Nanobody mutations against a Carnobacteriaceae PRD domain-containing protein

The target is a PRD domain-containing protein from Carnobacteriaceae, possibly just one domain of it: MIQEKLAVLKNSQVIDDEAYNYSQDAIEYLKKRKLIEQDDEADVFITHLAMATARQQTDEVIASVDESIKNEIQQSEHYEKAVDVWNELKQLAPTKFGSGEEGYFLLHLVTMMQTNG

The starting nanobody, numbered sequentially along its chain: EVQLVESGGGLVQAGGFLRLSCELRGSVFSRDAPAWFRQAPGKEREFVAGMSPHSPSSEFVKGRFTISRDNAKSTVYLQMSSLKPEDTAIYFCARLLISYPGGLVSLEMYWGRGTQVTVSS

Predicted complex (target, then binder):
Amino acid sequence: MIQEKLAVLKNSQVIDDEAYNYSQDAIEYLKKRKLIEQDDEADVFITHLAMATARQQTDEVIASVDESIKNEIQQSEHYEKAVDVWNELKQLAPTKFGSGEEGYFLLHLVTMMQTNG
Amino acid sequence: EVQLVESGGGLVQAGGFLRLSCELRGSVFSRDAPAWFRQAPGKEREFVAGMSPHSPSSEFVKGRFTISRDNAKSTVYLQMSSLKPEDTAIYFCARLLISYPGGLVSLEMYWGRGTQVTVSS
Repeated sequence: MIQEKLAVLKNSQVIDDEAYNYSQDAIEYLKKRKLIEQDDEADVFITHLAMATARQQTDEVIASVDESIKNEIQQSEHYEKAVDVWNELKQLAPTKFGSGEEGYFLLHLVTMMQTNG
Repeated sequence: EVQLVESGGGLVQAGGFLRLSCELRGSVFSRDAPAWFRQAPGKEREFVAGMSPHSPSSEFVKGRFTISRDNAKSTVYLQMSSLKPEDTAIYFCARLLISYPGGLVSLEMYWGRGTQVTVSS
């Protein structure tokens, strides 16, 4: 599923090699951290990560995540861990993300951890 | 409803040619990326060829296989040449739909049922 999506995105030139490789590194990181056992458990997060990485080479700016959603994820028991995971993943990134992107990464990481927990 | 219907598979001699078709049923307003995958017995499904979401016509794919699209017929093709026994597999049409509802990314992959290609020595 996610691996097939990434193959199509790369070979159709929707994402470049940097975005593809970063997405693969993120999957391996999540496995090493025991946050997922199978690639598809991170489908939504990796989907967003791949497209957001490719987006940073464009002029596209996205709106920040809604405040009510932001408040909800901050109340999650997984929030502190999601922040730690994201801080490590963004250090591996090939680019800097715009101010609107971080909220979505945290949303998807919290959601992924809730599904597993 | 998005549906993909493959046709054109069959038995062919090594060195032969075959053209697979994939009818893209269902209206979509999302950006799409059609592709072909294949799965040989006992192997994982593997990528064969893909199209750019914005290309209205075929791009030459290096090697023996060429993907193309006919928007008037809503059909994607895989032209296979110089076929070898190791090309024997079930060939699947795939269509990735790409959208950004409310700033979120949505990637939905749709699959056909597959069409058998058998290449004999």

Every structure and effect here comes from computer prediction, with nothing measured in the lab.

1. The first variant is R31V+A35Y+L107E. In the binder's CDR1, R31 touches target V14 and A35 touches target V8. In CDR3, L107 lies against target K5, L9 and T47, with a backbone hydrogen bond to K5. The combination is predicted to weaken binding sharply. No reliable pose emerges, so crowding by tyrosine and burial of glutamate are only possible explanations. The starting design remains the running best.

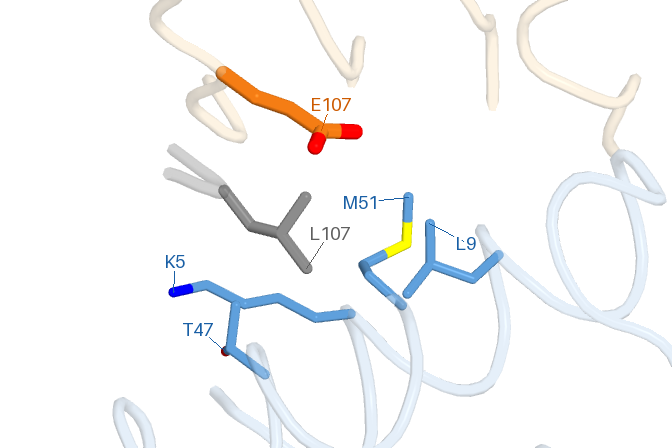
L107E laid onto the earlier pose by target K5, L9, T47 and M51, with the old side chain gray, the new one orange and target residues blue. Dashes in these pictures mark polar contacts in a single prediction; some don't hold up in repeat predictions, and the text doesn't count them.

2. R31P+S52Y+G102D replaces the arginine at target V14, a CDR2 serine grazing target S12 and a CDR3 glycine grazing target Y104. Predicted binding falls steeply. The tyrosine meets target S12 and hydrogen-bonds to target Q13, but the proline and aspartate find no lasting partner, and binder V105 leaves target T47. A new hydrogen bond need not improve the whole interface.

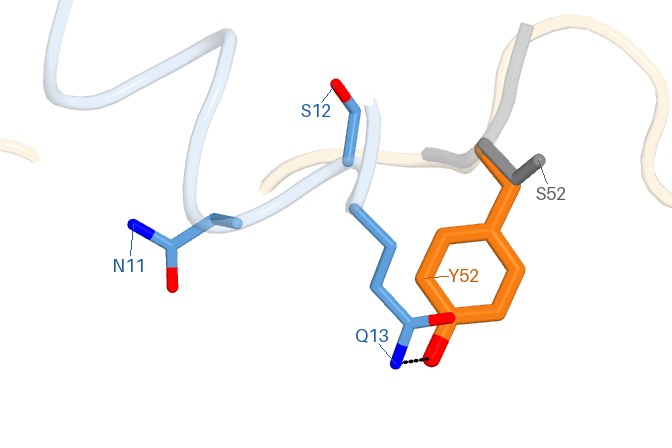
S52Y beside target N11, S12 and Q13.

3. M51L+L96R+L104F alters binder M51, whose backbone bonds to target S12, along with CDR3 L96, on target V8 and L9, and CDR3 L104, on target Y104. This variant is predicted to weaken binding greatly, and its placement is uncertain. Putting charged arginine on a hydrophobic patch is a plausible cause, though it is not tested alone.

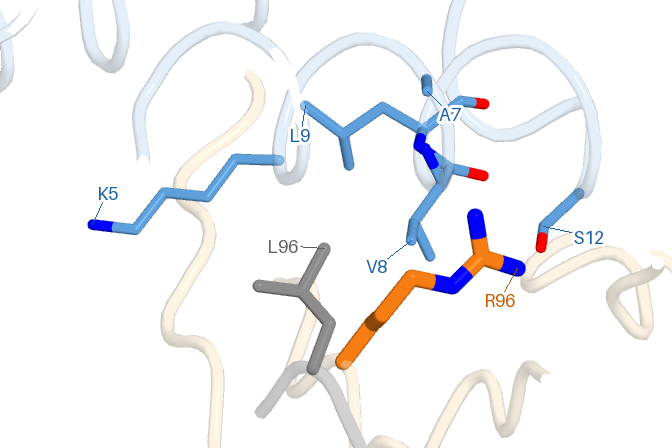
L96R laid onto the earlier pose near target K5, A7, V8, L9 and S12.

4. In S52N+L104G+L107S, the outgoing serine skims target S12, L104 rests on target Y104, and L107 covers target K5, L9 and T47. Much weaker binding is predicted. The asparagine reaches target Q13, but the glycine hardly meets target Y104, and the new serine keeps only the backbone bond to target K5. Removing both leucines may cost too much hydrophobic contact.

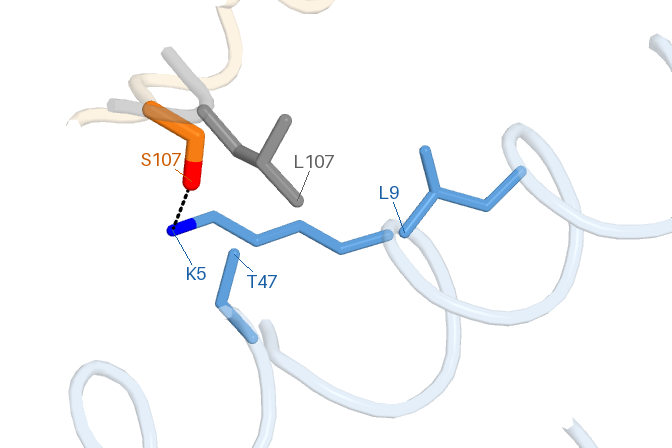
L107S with target K5, L9 and T47.

5. Next comes A33N+L96M+G102T. CDR1 A33 lightly touches target V8 and S12, L96 sits on target V8 and L9, and G102 brushes target Y104. The prediction is a large loss of binding. Methionine adds contact with target K5, while asparagine and threonine remain marginal. Binder A35, V105 and M109 lose target V8, T47 and E4 respectively, suggesting that the nanobody shifts. The starting design is still the running best.

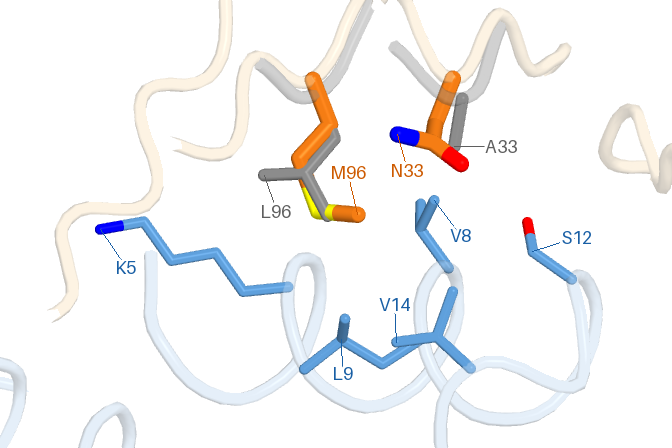
L96M and A33N among target K5, V8, L9, S12 and V14.

6. R31K+P53I+L104Y changes the arginine on target V14, a CDR2 proline just reaching target S12, and the leucine on target Y104. It is predicted to strengthen binding and becomes the running best. Lysine makes no stable contact, but isoleucine covers target V14 and forms a backbone-to-backbone hydrogen bond with target S12. The tyrosine spans target Y104, L107 and H108. Replacing proline frees a backbone NH, which may help, although the three mutations cannot be credited separately.

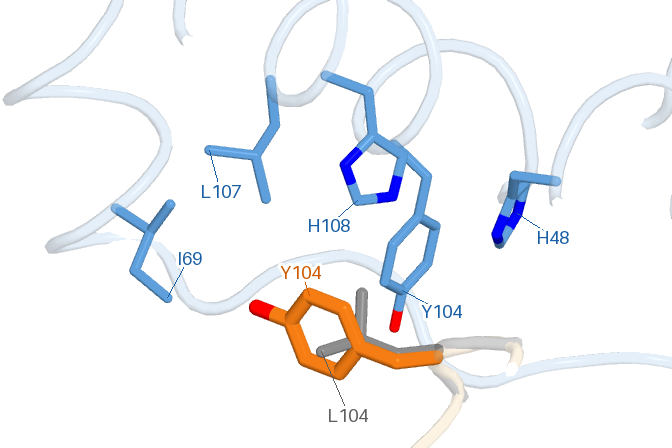
L104Y with target H48, I69, Y104, L107 and H108.

7. L107S now appears alone, shortening the leucine that contacts target K5, L9 and T47. Predicted binding strengthens, and this variant takes over as the running best. Serine keeps the backbone bond to target K5 and touches target M51. Nearby, binder V105 trades target T47 for target R55 and gains a backbone bond to target H48. The smaller side chain probably lets CDR3 settle differently. Variant 4's result may therefore reflect its other mutations or its different background.

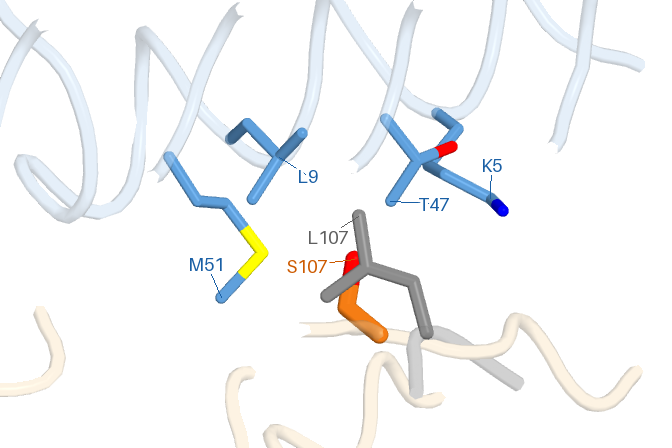
L107S beside target K5, L9, T47 and M51.

8. Y100I swaps the CDR3 tyrosine on target M51 for a branched aliphatic residue. That single mutation is predicted to weaken binding severely. Isoleucine only grazes target E60. Although binder I98 moves onto target M51, the backbone bonds from V105 to target H48 and from S107 to target K5 disappear. The tyrosine may support the shape of the loop, and the running best keeps it.

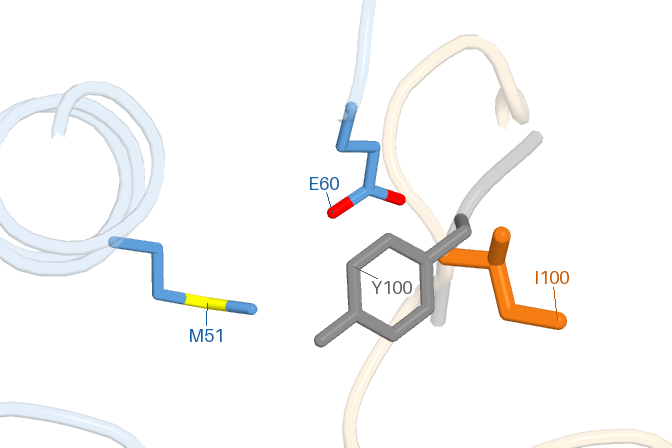
Y100I near target M51 and E60.

9. K31L+D32E+V105I changes two CDR1 residues without stable target contacts, plus the valine that touches target H48, M51 and R55 and bonds to H48 through its backbone. Binding is expected to be far weaker. The CDR1 positions stay unengaged, while isoleucine keeps its packing on target H48 and M51 but loses R55 and the hydrogen bond. This hints at a tight space around binder position 105.

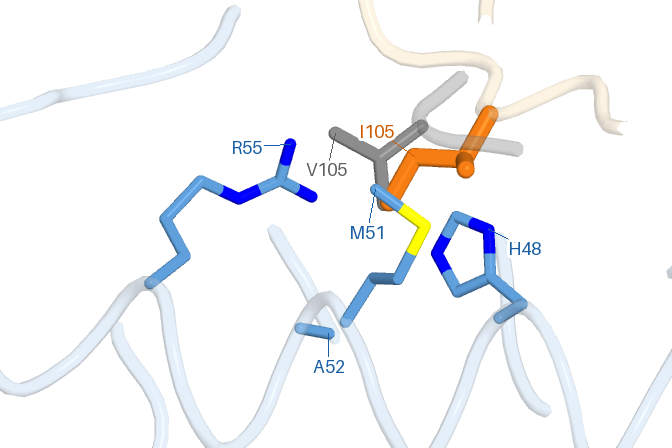
V105I with target H48, M51, A52 and R55.

10. Three CDR3 residues change in I98F+S107E+M109F. I98 touches target V14, S107 engages target K5 and M51, and M109 lies on target K5 and V8. A large drop in binding is predicted, with no trustworthy pose. Every replacement is bulkier, so crowding is possible, but there are no contacts to confirm it. Variant 7 remains the running best.

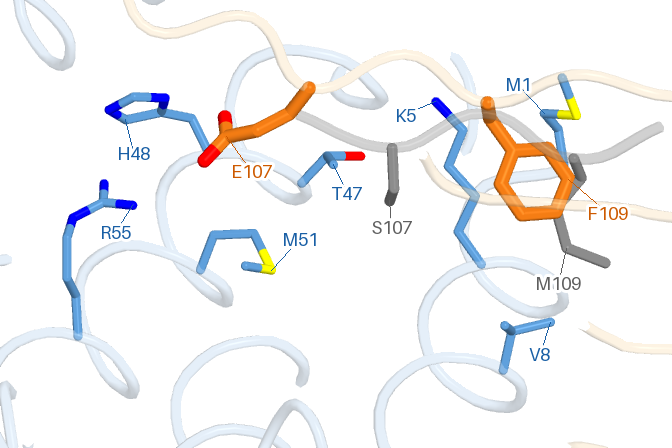
S107E and M109F near target M1, K5, V8, T47, H48, M51 and R55.

11. L97V+Y104L+E108D also stays within CDR3. L97 has no regular target partner, binder Y104 by now rests only on target Y104, and E108 skims target K5. This set is predicted to strengthen binding, making it the running best. The mutated positions keep much the same contacts. Elsewhere, binder I98 gains target M51 and the G103 backbone bonds to target R55, while V105 loses packing on target H48. The smaller residues may jointly adjust the loop, and tyrosine is evidently dispensable at binder position 104.

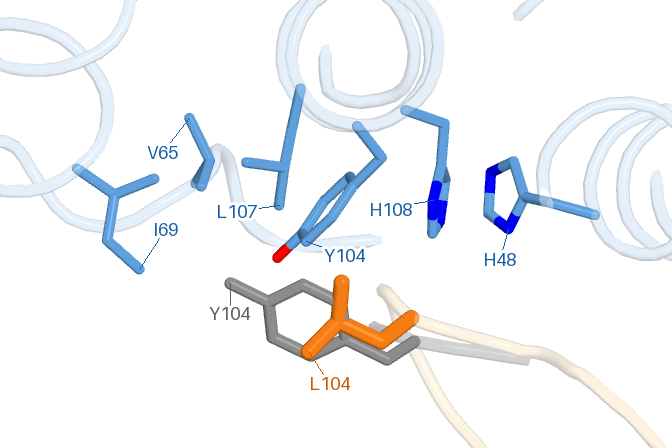
Y104L with target H48, V65, I69, Y104, L107 and H108.

12. In the running best, I53 contacts target S12 and V14, the G102 backbone bonds to target R55, and L104 touches target Y104. The variant I53L+G102F+L104F is predicted to bind far more weakly. Leucine preserves the backbone bond to target S12 and F104 adds target H48, but F102 loses the R55 bond. Binder A35 and F47 also leave target V8. Glycine may allow a backbone shape that phenylalanine resists.

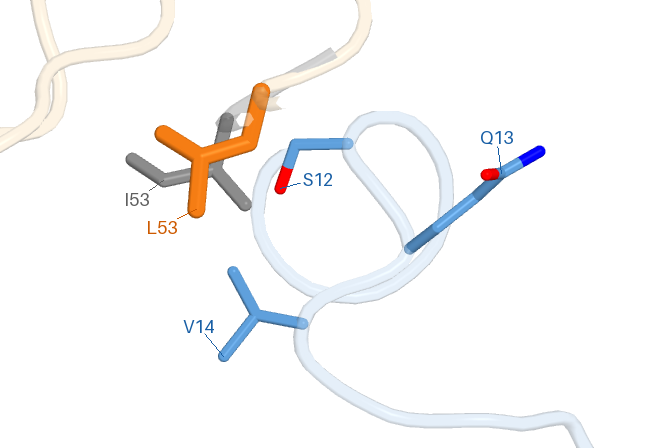
I53L beside target S12, Q13 and V14.

13. V105I is tried by itself. The valine sits against target M51, A52 and R55, with a backbone bond to target H48. One added carbon is predicted to weaken binding drastically. Isoleucine touches all these residues, yet the H48 bond is lost, as are the bonds from binder G102 and G103 to target R55. As in variant 9, the extra bulk probably pushes the backbone away from its partners.

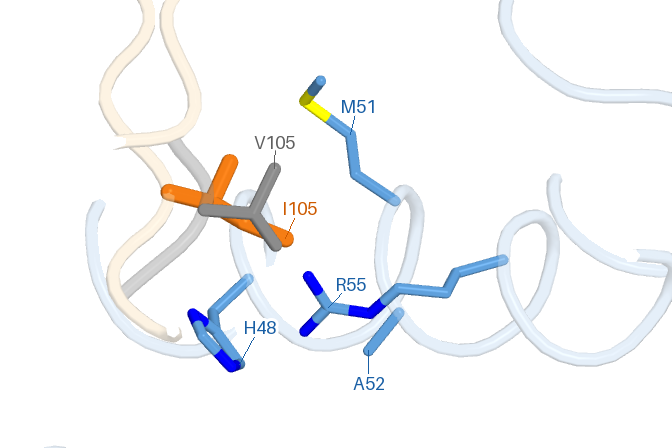
V105I among target H48, M51, A52 and R55.

14. L104F+S106N+S107D replaces the leucine on target Y104, a CDR3 serine brushing target T47 and M51, and the serine engaging target K5 and M51. Predicted binding is much poorer. Phenylalanine merely grazes target H108, and neither asparagine nor aspartate holds a contact. Despite its opposite charge, aspartate forms no salt bridge with target K5. This stretch of loop appears to be displaced.

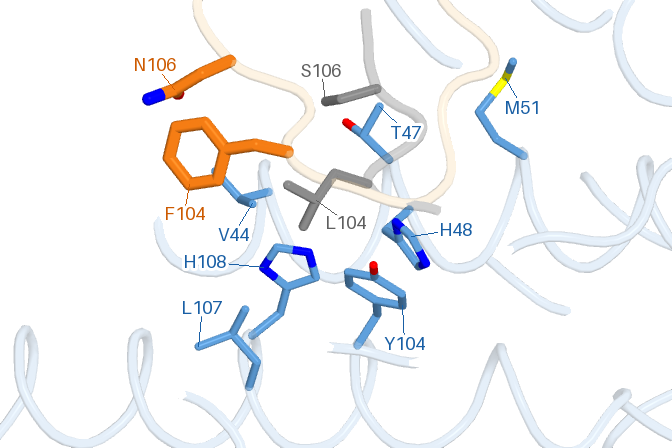
L104F and S106N near target V44, T47, H48, M51, Y104, L107 and H108.

15. S52T+L96I+G103Q involves the serine hydrogen-bonded to target Q13, the leucine on target V8 and L9, and the glycine bonded to target R55. The computed result is a major weakening of binding. Without a dependable pose the cause stays open, though both added branching near the backbone and the loss of glycine could restrict the loops.

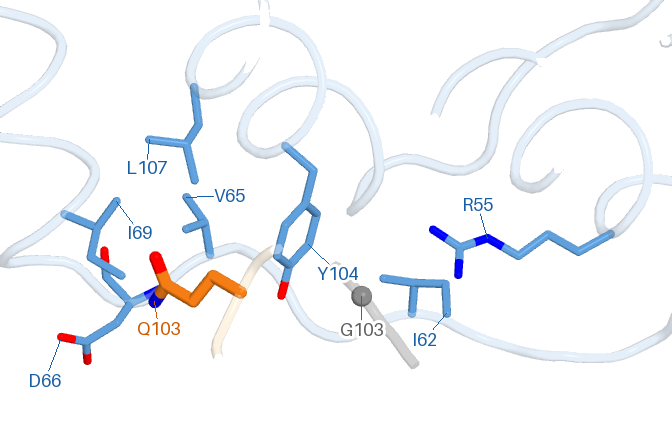
G103Q laid onto the earlier pose near target R55, I62, V65, D66, I69, Y104 and L107.

16. A33I+L96F+S107W enlarges the alanine skimming target V8 and S12, the leucine on target V8 and L9, and the serine at target K5 and M51. It is predicted to weaken binding heavily. Each new residue touches more of the target, with tryptophan reaching target T47 and H48. However, binder I98 leaves target V14, and G102 and G103 lose their bonds to target R55. The added packing seems to come at the expense of loop placement.

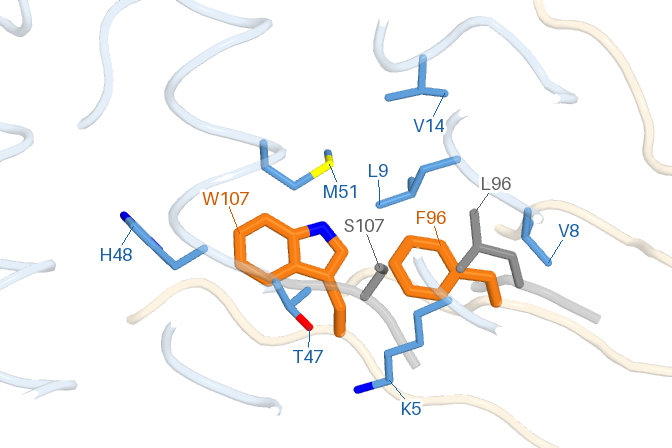
S107W and L96F with target K5, V8, L9, V14, T47, H48 and M51.

17. H54G removes a CDR2 side chain that only lightly meets target Q13. Predicted binding is essentially unchanged, and variant 11 stays the running best. Glycine makes no lasting contact, binder S52 loses its bond to target Q13, and I98 loses target V14 and M51. The contacts do not explain why these losses are tolerated.

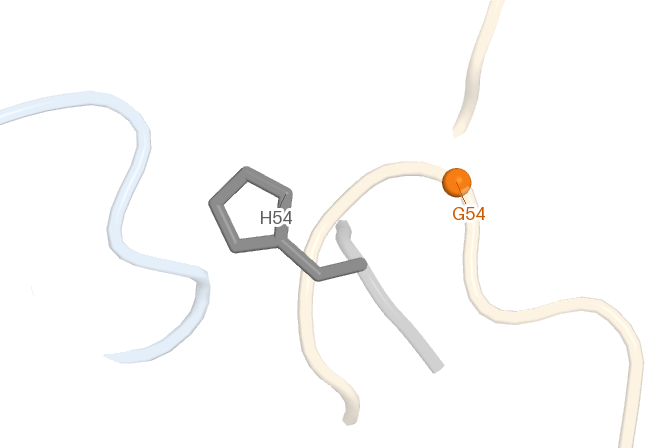
H54G, with the old binder laid onto the new pose and no target residue close enough to draw.

18. G50R+S52F+G103N changes three hydrogen-bonding binder residues: CDR2 G50 bonds to target N11, S52 to target Q13, and G103 to target R55. A steep decline in binding is predicted, and the complex cannot be modelled with confidence. Larger side chains may not fit where glycine brings the backbone close to the target, but no single mutation can be blamed.

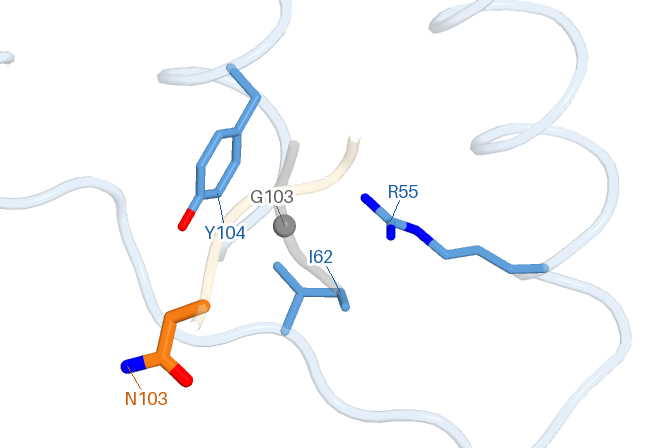
G103N laid onto the earlier pose by target R55, I62 and Y104.

The overall best is variant 11, which carries R31K+P53I+L97V+L107S+E108D, with binder position 104 back at leucine. It is predicted to bind far more strongly than the starting design, through a confidently modelled interface.

Its sequence is: EVQLVESGGGLVQAGGFLRLSCELRGSVFSKDAPAWFRQAPGKEREFVAGMSIHSPSSEFVKGRFTISRDNAKSTVYLQMSSLKPEDTAIYFCARLVISYPGGLVSSDMYWGRGTQVTVSS

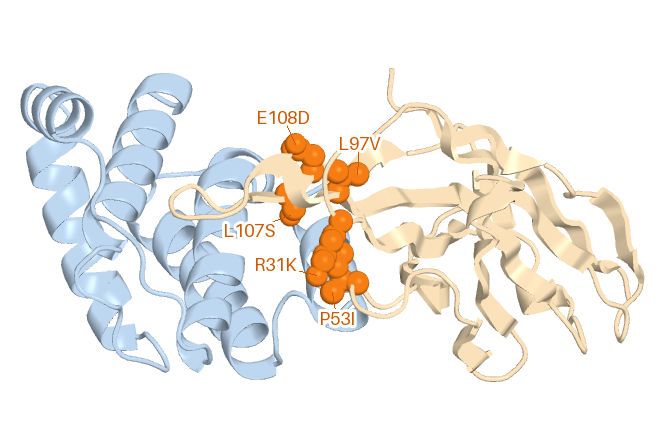
The final complex, with the target pale blue, the binder pale orange and side chains that differ from the start as orange spheres.

The predictions favor a binder that covers the target's first helix with hydrophobic side chains. Binder A35, F37, F47, L96 and M109 surround target V8, and L96 also meets target L9. Target E4 takes a salt bridge from framework R45 and lies against F37 and W111. Just beyond, target N11, S12 and Q13 offer hydrogen bonds to binder G50, I53 and S52, while I53 and I98 cover target V14.

Around target H48, M51 and R55, the predictions favor a compact CDR3 whose backbone can approach closely. That means glycines at binder 102 and 103 to bond with target R55, leucine at 104 against target Y104, valine at 105 and serine at 107. Tyrosine is preferred at binder 100, even though it is not among the final contacts.

The clearest mutations to avoid are V105I and Y100I, each predicted to be very costly alone. Replacing the interface glycines or L96, putting phenylalanine at binder 104, or putting an acidic or bulky aromatic residue at binder 107 also fares badly, though only in combinations. Here the predictions tend to reward a well-seated CDR3 backbone over extra side-chain contact.